Q: Which surface of the target does this nanobody cover?

A: A patch of strands, with the adjoining loops and one side of a helix, on a HicB-like antitoxin domain-containing protein from Gammaproteobacteria. Every structure and binding change here is computed, not measured.

Q: Here is the target: MLYPVALEKGSNDEAYGVIIPDIQGCFSAGDSFEEALSNAKEAIADHLEILAEDGKNIPLASEVSTFLNEEKFKGLIWAVVDVDVGDYLDKVRKTIQVKKCSPE

And the starting nanobody: QVQLQESGGGLVQPGGSLRLSCAASGFTVSKYFMSWVRQAPGEGREWVSTITSVFGDTYYADSVKGRFTIARDNVKNTLYLLMDSLKSDDTAVYYCARVNITRDNTYYWGQGTQVTVSS

Computed backbone of the complex, before any changes:
């Protein structure tokens, strides 16, 4: 699944900050553009794993065009990050089955 | 050396207000994405709010949206969390966090400050 990511370039030798608009609480950083994207991919994967373990739905990725006109995203650098969501979908199915079978 | 120190926690009644502070040293708060994260007893850590560095845009978890406000004071190099309309579900240890540039250290953390909302 291709998640859009927005990068904020820091001033003077500072890292890039990364926002993942489709996934609440998902942020990352990197010392370079390439490192920031790699770290964002891992941050997304870690966040989706937590959602799947909790039996929550995997957020659907928006198209980048969804965000281009929003004021809070003006001046940001856009990219897309490809994350394989198949494993997380399988975990969500298993977690729902366990919750139905387990007494609370 | 990067250090974060939270303060301002305490015991409050439901509907009450608190202001948490996070004093930062070893870095400039406004140059990094800064977050508040909380942990209730027996629970995992839950993201609460983030402020971006250059643009200062704010993001909130759905559970706190409209009740909590993240802010920073660049003169004091301090991050704040203004909490209004507190609920028992807000009871947790609150941590100030800086988004780090390495995967193994995604955040620098403070020691936390306890917030207890009890009638």
């Amino acid at each position: 699944m291709l998640y859009p990511v927005a990068l904020e370039k820091g001033s003077n030798d500072e890292a890039y900050g990364v926002i993942i608009p489709d996934i609440q609480g998902c942020f990352s950083a990197g010392d370079s553009f390439e490192e920031a994207l790699s770290n964002a991919k891992e941050a997304i994967a870690d966040h989706l794993e937590i959602l799947a373990e909790d039996g929550k739905n995997i957020p659907l990725a928006s198209e980048v065009s969804t965000f281009l006109n929003e004021e809070k995203f003006k001046g940001l650098i856009w990219a897309v990050v490809d994350v394989d969501v198949g494993d997380y979908l399988d975990k969500v199915r298993k977690t729902i089955q366990v919750k139905k079978c387990s007494p609370e | 050396q990067v250090q974060l120190q939270e303060s301002g926690g305490g015991l409050v009644q439901p509907g009450g207000s608190l202001r948490l502070s996070c004093a930062a040293s070893g870095f400039t708060v406004s140059k990094y994405f800064m977050s508040w994260v909380r942990q209730a007893p027996g629970e995992g850590r839950e993201w609460v709010s983030t402020i971006t560095s250059v643009f200062g845009d704010t993001y909130y978890a759905d559970s706190v949206k409209g009740r909590f406000t993240i802010a920073r004071d660049n003169v004091k190099n301090t991050l704040y969390l203004l909490m209004d309309s507190l609920k028992s579900d807000d009871t947790a240890v609150y941590y100030c966090a800086r988004v780090n540039i390495t995967r193994d250290n995604t955040y620098y953390w403070g020691q936390g400050t306890q917030v207890t909302v009890s009638s």

Numbering runs sequentially along each chain, without an antibody scheme. In CDR1, the binder's F33 rests against target E8, G17, V18, I19 and F27. With F33->H, would it hold on more firmly?

A: No, less firmly, by prediction. Histidine keeps target G17 and F27 and hydrogen-bonds to the V18 and S28 backbones, but binder S53 and F55 lose backbone hydrogen bonds to target E8. The new bonds probably cannot replace phenylalanine's hydrophobic fit. The starting design remains the reference, our best so far.

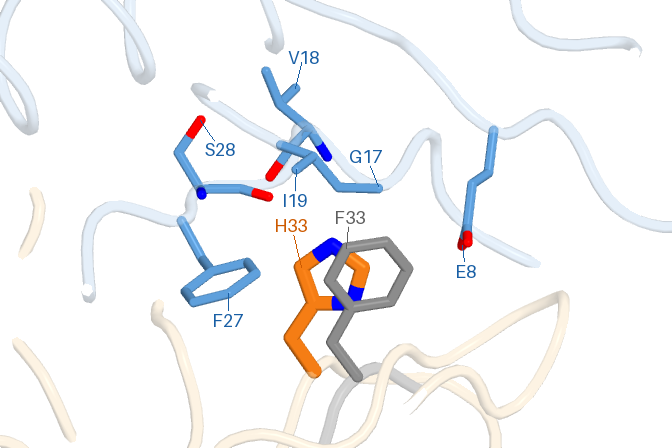
F33->H, old side chain gray and new orange, with target E8, G17, V18, I19, F27 and S28 in blue. Only one of the repeated predictions is pictured each time, with dashes for its possible hydrogen bonds; the text counts only contacts that most of the models share.

Q: T52 in CDR2 grazes target E8 and I19. Is T52->H a gain or a loss for binding?

A: A large predicted loss. The mutant has no reliable placement on the target, so its contacts are unknown. There may be too little room for a ring.

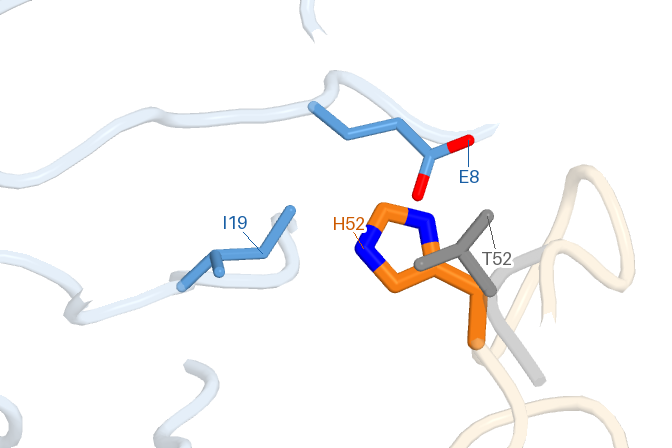
T52->H beside target E8 and I19.

Q: K31 in CDR1 leans on target E14. K31->H: good idea or bad?

A: Neither, really; modelled binding holds steady. Histidine leaves target E14 and only brushes S11 and N12, suggesting that the lysine contact adds little.

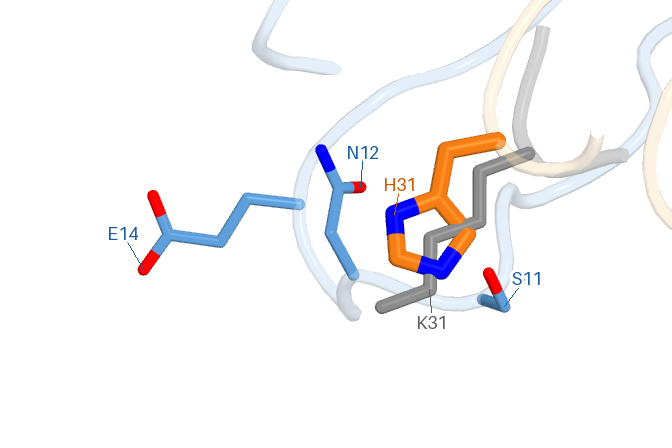
K31->H with target S11, N12 and E14.

Q: N100 in CDR3 just reaches target A29. Following N100->R, how does the binder compare with the reference?

A: It is predicted to bind comparably. Arginine forms salt bridges with target E42 and D46, and its backbone hydrogen-bonds to that of A29. These added contacts leave the unchanged result unexplained.

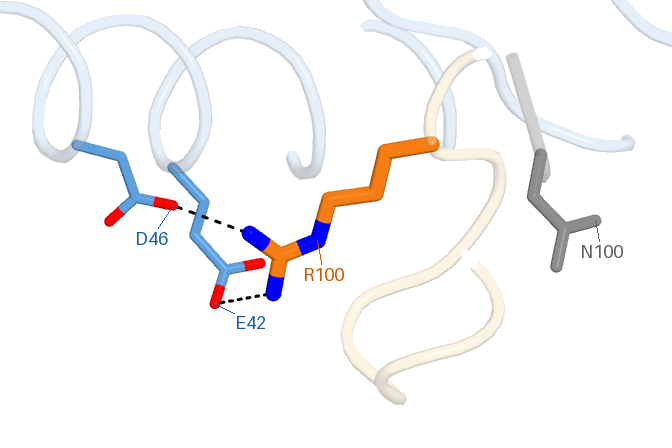
N100->R with target E42 and D46.

Q: I101 in CDR3 lies against target A29 and G30, with a backbone hydrogen bond to N39. Does I101->L weaken or strengthen the grip?

A: Neither, the computed grip is essentially unchanged. Leucine keeps the same contacts, so the different branching apparently matters little.

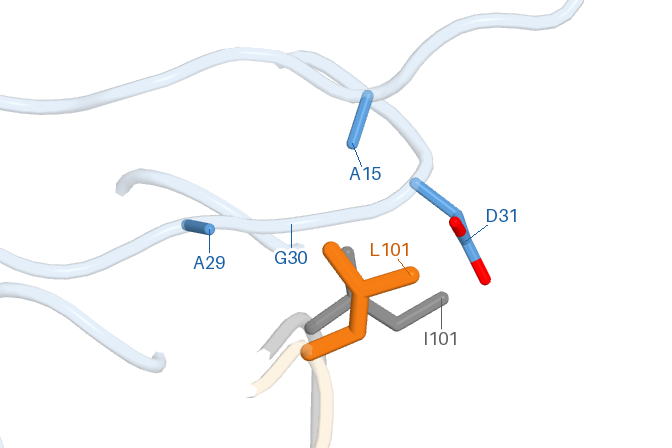
I101->L with target A15, A29, G30 and D31.

Q: The binder's framework residue T50 sits against target F27. Will T50->M let it engage more strongly?

A: No, less strongly, in the prediction. Methionine still meets target F27, but binder F33 loses its contact with that ring. The longer side chain probably crowds its neighbor.

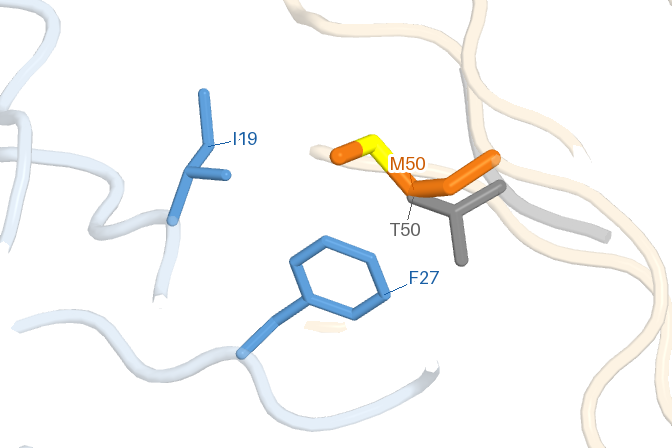
T50->M beside target I19 and F27.

Q: Back to the binder's N100, which skims target A29. Would N100->S give a firmer hold?

A: No, the expected hold is about as firm as before. Serine skims the same residue, so the asparagine amide seems dispensable.

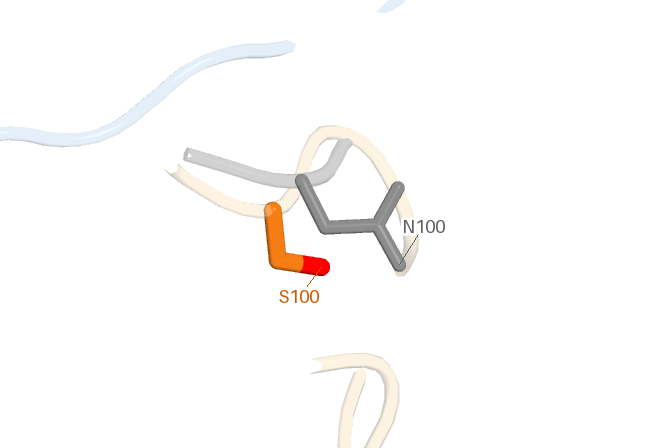
N100->S, with no target residue near enough to draw.

Q: F55 in CDR2 contacts target E8, G75 and L76, and its backbone hydrogen-bonds to E8. Is F55->S a gain or a loss?

A: Seemingly a wash, as modelled. Serine gives up the ring's packing, keeps the backbone bond and adds its own hydrogen bond to target E8. The loss and gain may cancel.

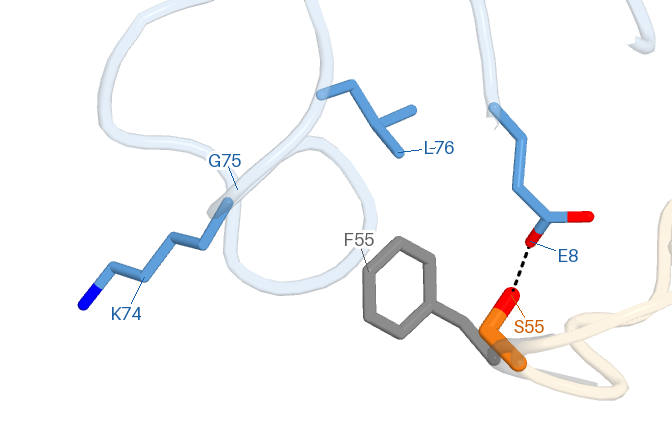
F55->S with target E8, K74, G75 and L76.

Q: N100->D puts a negative charge where the binder lightly touches target A29. Good idea or bad?

A: Neither; predicted binding stays level. Aspartate keeps that faint contact. With arginine, serine and aspartate all tolerated, this side chain probably contributes little.

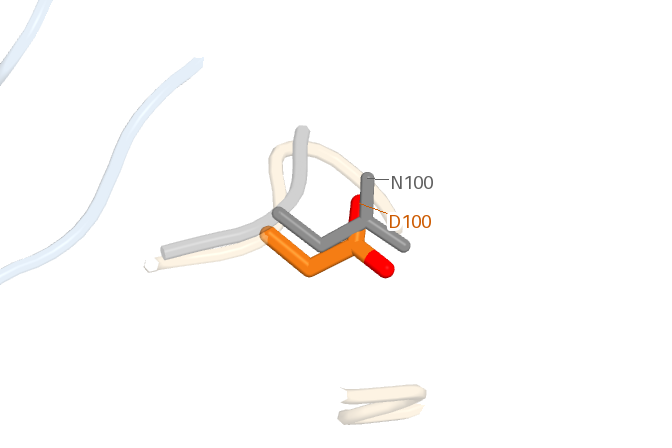
N100->D, with no target residue close enough to show.

Q: T50->Y replaces the framework threonine next to target F27. How does this mutant compare with the reference?

A: It is predicted to bind far worse, and no trustworthy bound arrangement emerges. Together with the methionine result, this suggests that the space beside target F27 cannot take a large side chain.

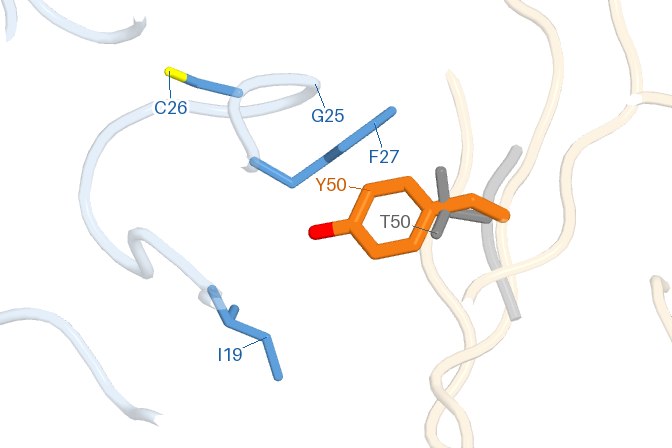
T50->Y with target I19, G25, C26 and F27.

Q: The binder's F33 nestles among target E8, G17, V18, I19 and F27. Does F33->K weaken or strengthen the grip?

A: It weakens the predicted grip greatly, leaving the binder's position too uncertain to assign contacts. Burying a charge in this largely hydrophobic patch is probably costly, even with target E8 nearby.

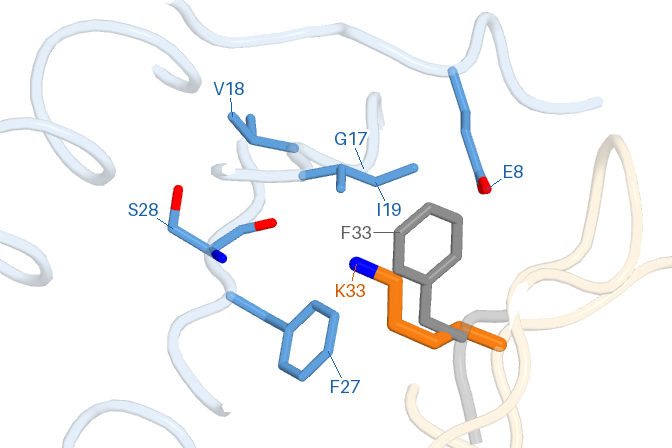
F33->K with target E8, G17, V18, I19, F27 and S28.

Q: Y107 in CDR3 makes glancing contact with target G25 and F27. Will Y107->S make the binder engage more strongly?

A: No, about as strongly, by computation. Serine has no lasting contact with the target, so the ring apparently adds little in this reference.

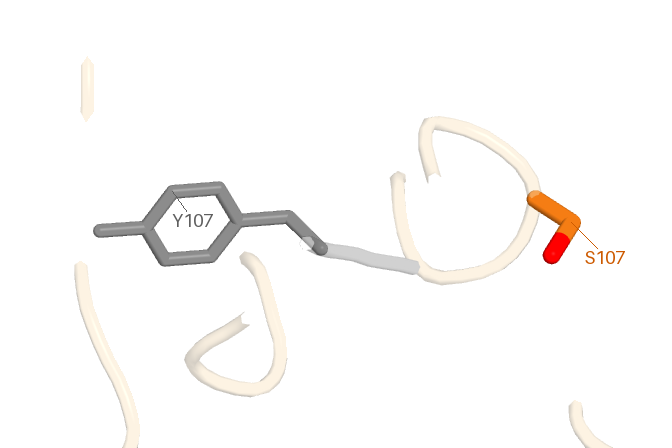
Y107->S, with the old binder laid onto the new pose and no target residue near enough to draw.

Q: D57 in CDR2 only brushes target K72. With D57->Y, would the binder hold on more firmly?

A: Yes, more firmly, the prediction says. Tyrosine lies along target K72, F73, K74 and L76 and hydrogen-bonds to the K74 backbone. Binder Y59 also gains a hydrogen bond to the target's K72 backbone. The ring likely covers loop surface that the short aspartate cannot reach. This mutant becomes the reference.

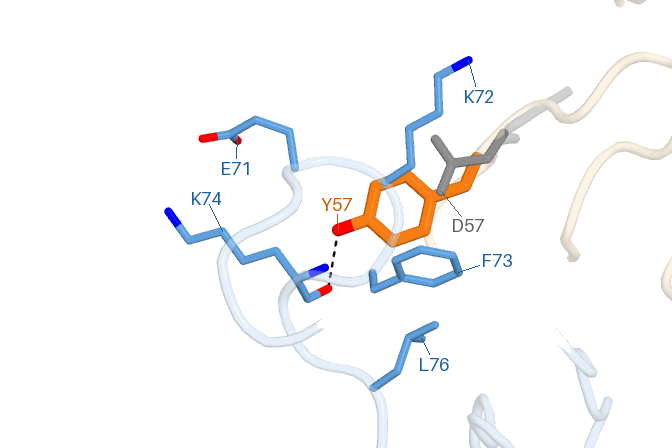
D57->Y with target E71, K72, F73, K74 and L76.

Q: On that background, F33->S removes the binder's ring from target E8, G17, V18, I19 and F27. Gain or loss?

A: A large loss in computed binding. Serine makes no stable target contact. Binder T52 picks up target I19, while binder K31 loses a salt bridge to target E14. Like histidine and lysine, serine probably fails to supply the hydrophobic bulk this patch suits.

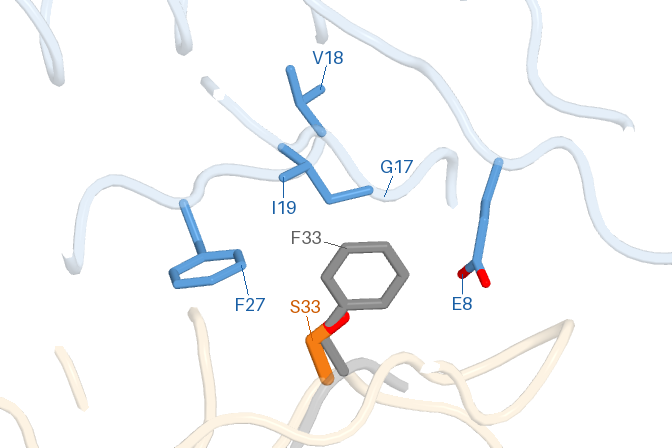
F33->S with target E8, G17, V18, I19 and F27.

Q: The binder's I101 touches target A29 and G30 and bonds through its backbone to N39. I101->T: good idea or bad?

A: Good idea; predicted affinity rises. Threonine keeps those contacts and adds packing and a hydrogen bond with target D31, while binder R103 gains a hydrogen bond to target S38. The hydroxyl, which isoleucine and leucine both lack, is the likely reason. This swap joins D57->Y in the reference.

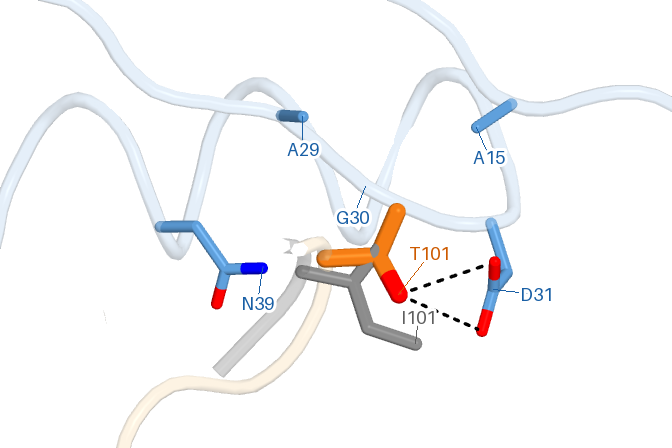
I101->T with target A15, A29, G30, D31 and N39.

Q: D104 in CDR3 has no persistent contact with the target. After D104->G, how does the binder compare with the reference?

A: Its modelled binding is comparable. Glycine just grazes target E42, suggesting a peripheral position, and the swap is not kept.

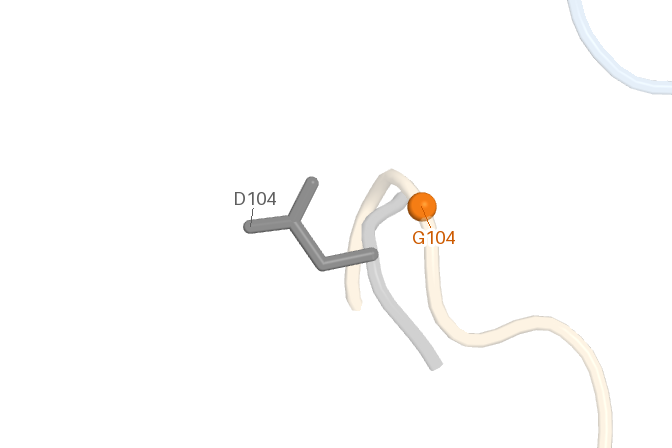
D104->G, with no target residue close enough to show.

Q: Which design is best overall?

A: The one carrying D57->Y/I101->T, predicted to bind far better than the start: QVQLQESGGGLVQPGGSLRLSCAASGFTVSKYFMSWVRQAPGEGREWVSTITSVFGYTYYADSVKGRFTIARDNVKNTLYLLMDSLKSDDTAVYYCARVNTTRDNTYYWGQGTQVTVSS

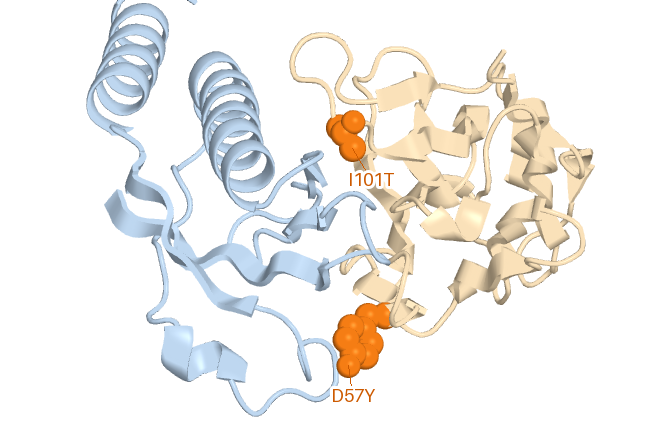
The final complex, target pale blue and binder pale orange, with the D57->Y/I101->T side chains as orange spheres.

Q: So what does this target want from a binder?

A: The predictions favor a hydrophobic center with hydrogen bonds around it. Binder position 33 prefers phenylalanine, against target V18, I19 and F27, over every polar or charged replacement tried. Nearby, binder positions 50 and 52 do best as compact threonines, so avoid adding bulk there. Binder W47, Y59 and V99 also surround target F27, though no swap tests them.

Around that center, the predictions favor tyrosine at binder position 57, along the target loop from K72 to L76, and threonine at 101, offering a hydroxyl to target D31. Binder residues 52 to 55 hold target E8 through hydrogen bonds that look worth preserving. Swaps at binder positions 31, 55, 100, 104 and 107 make little predicted difference, even when they add salt bridges, so a new contact alone is no promise of a better design.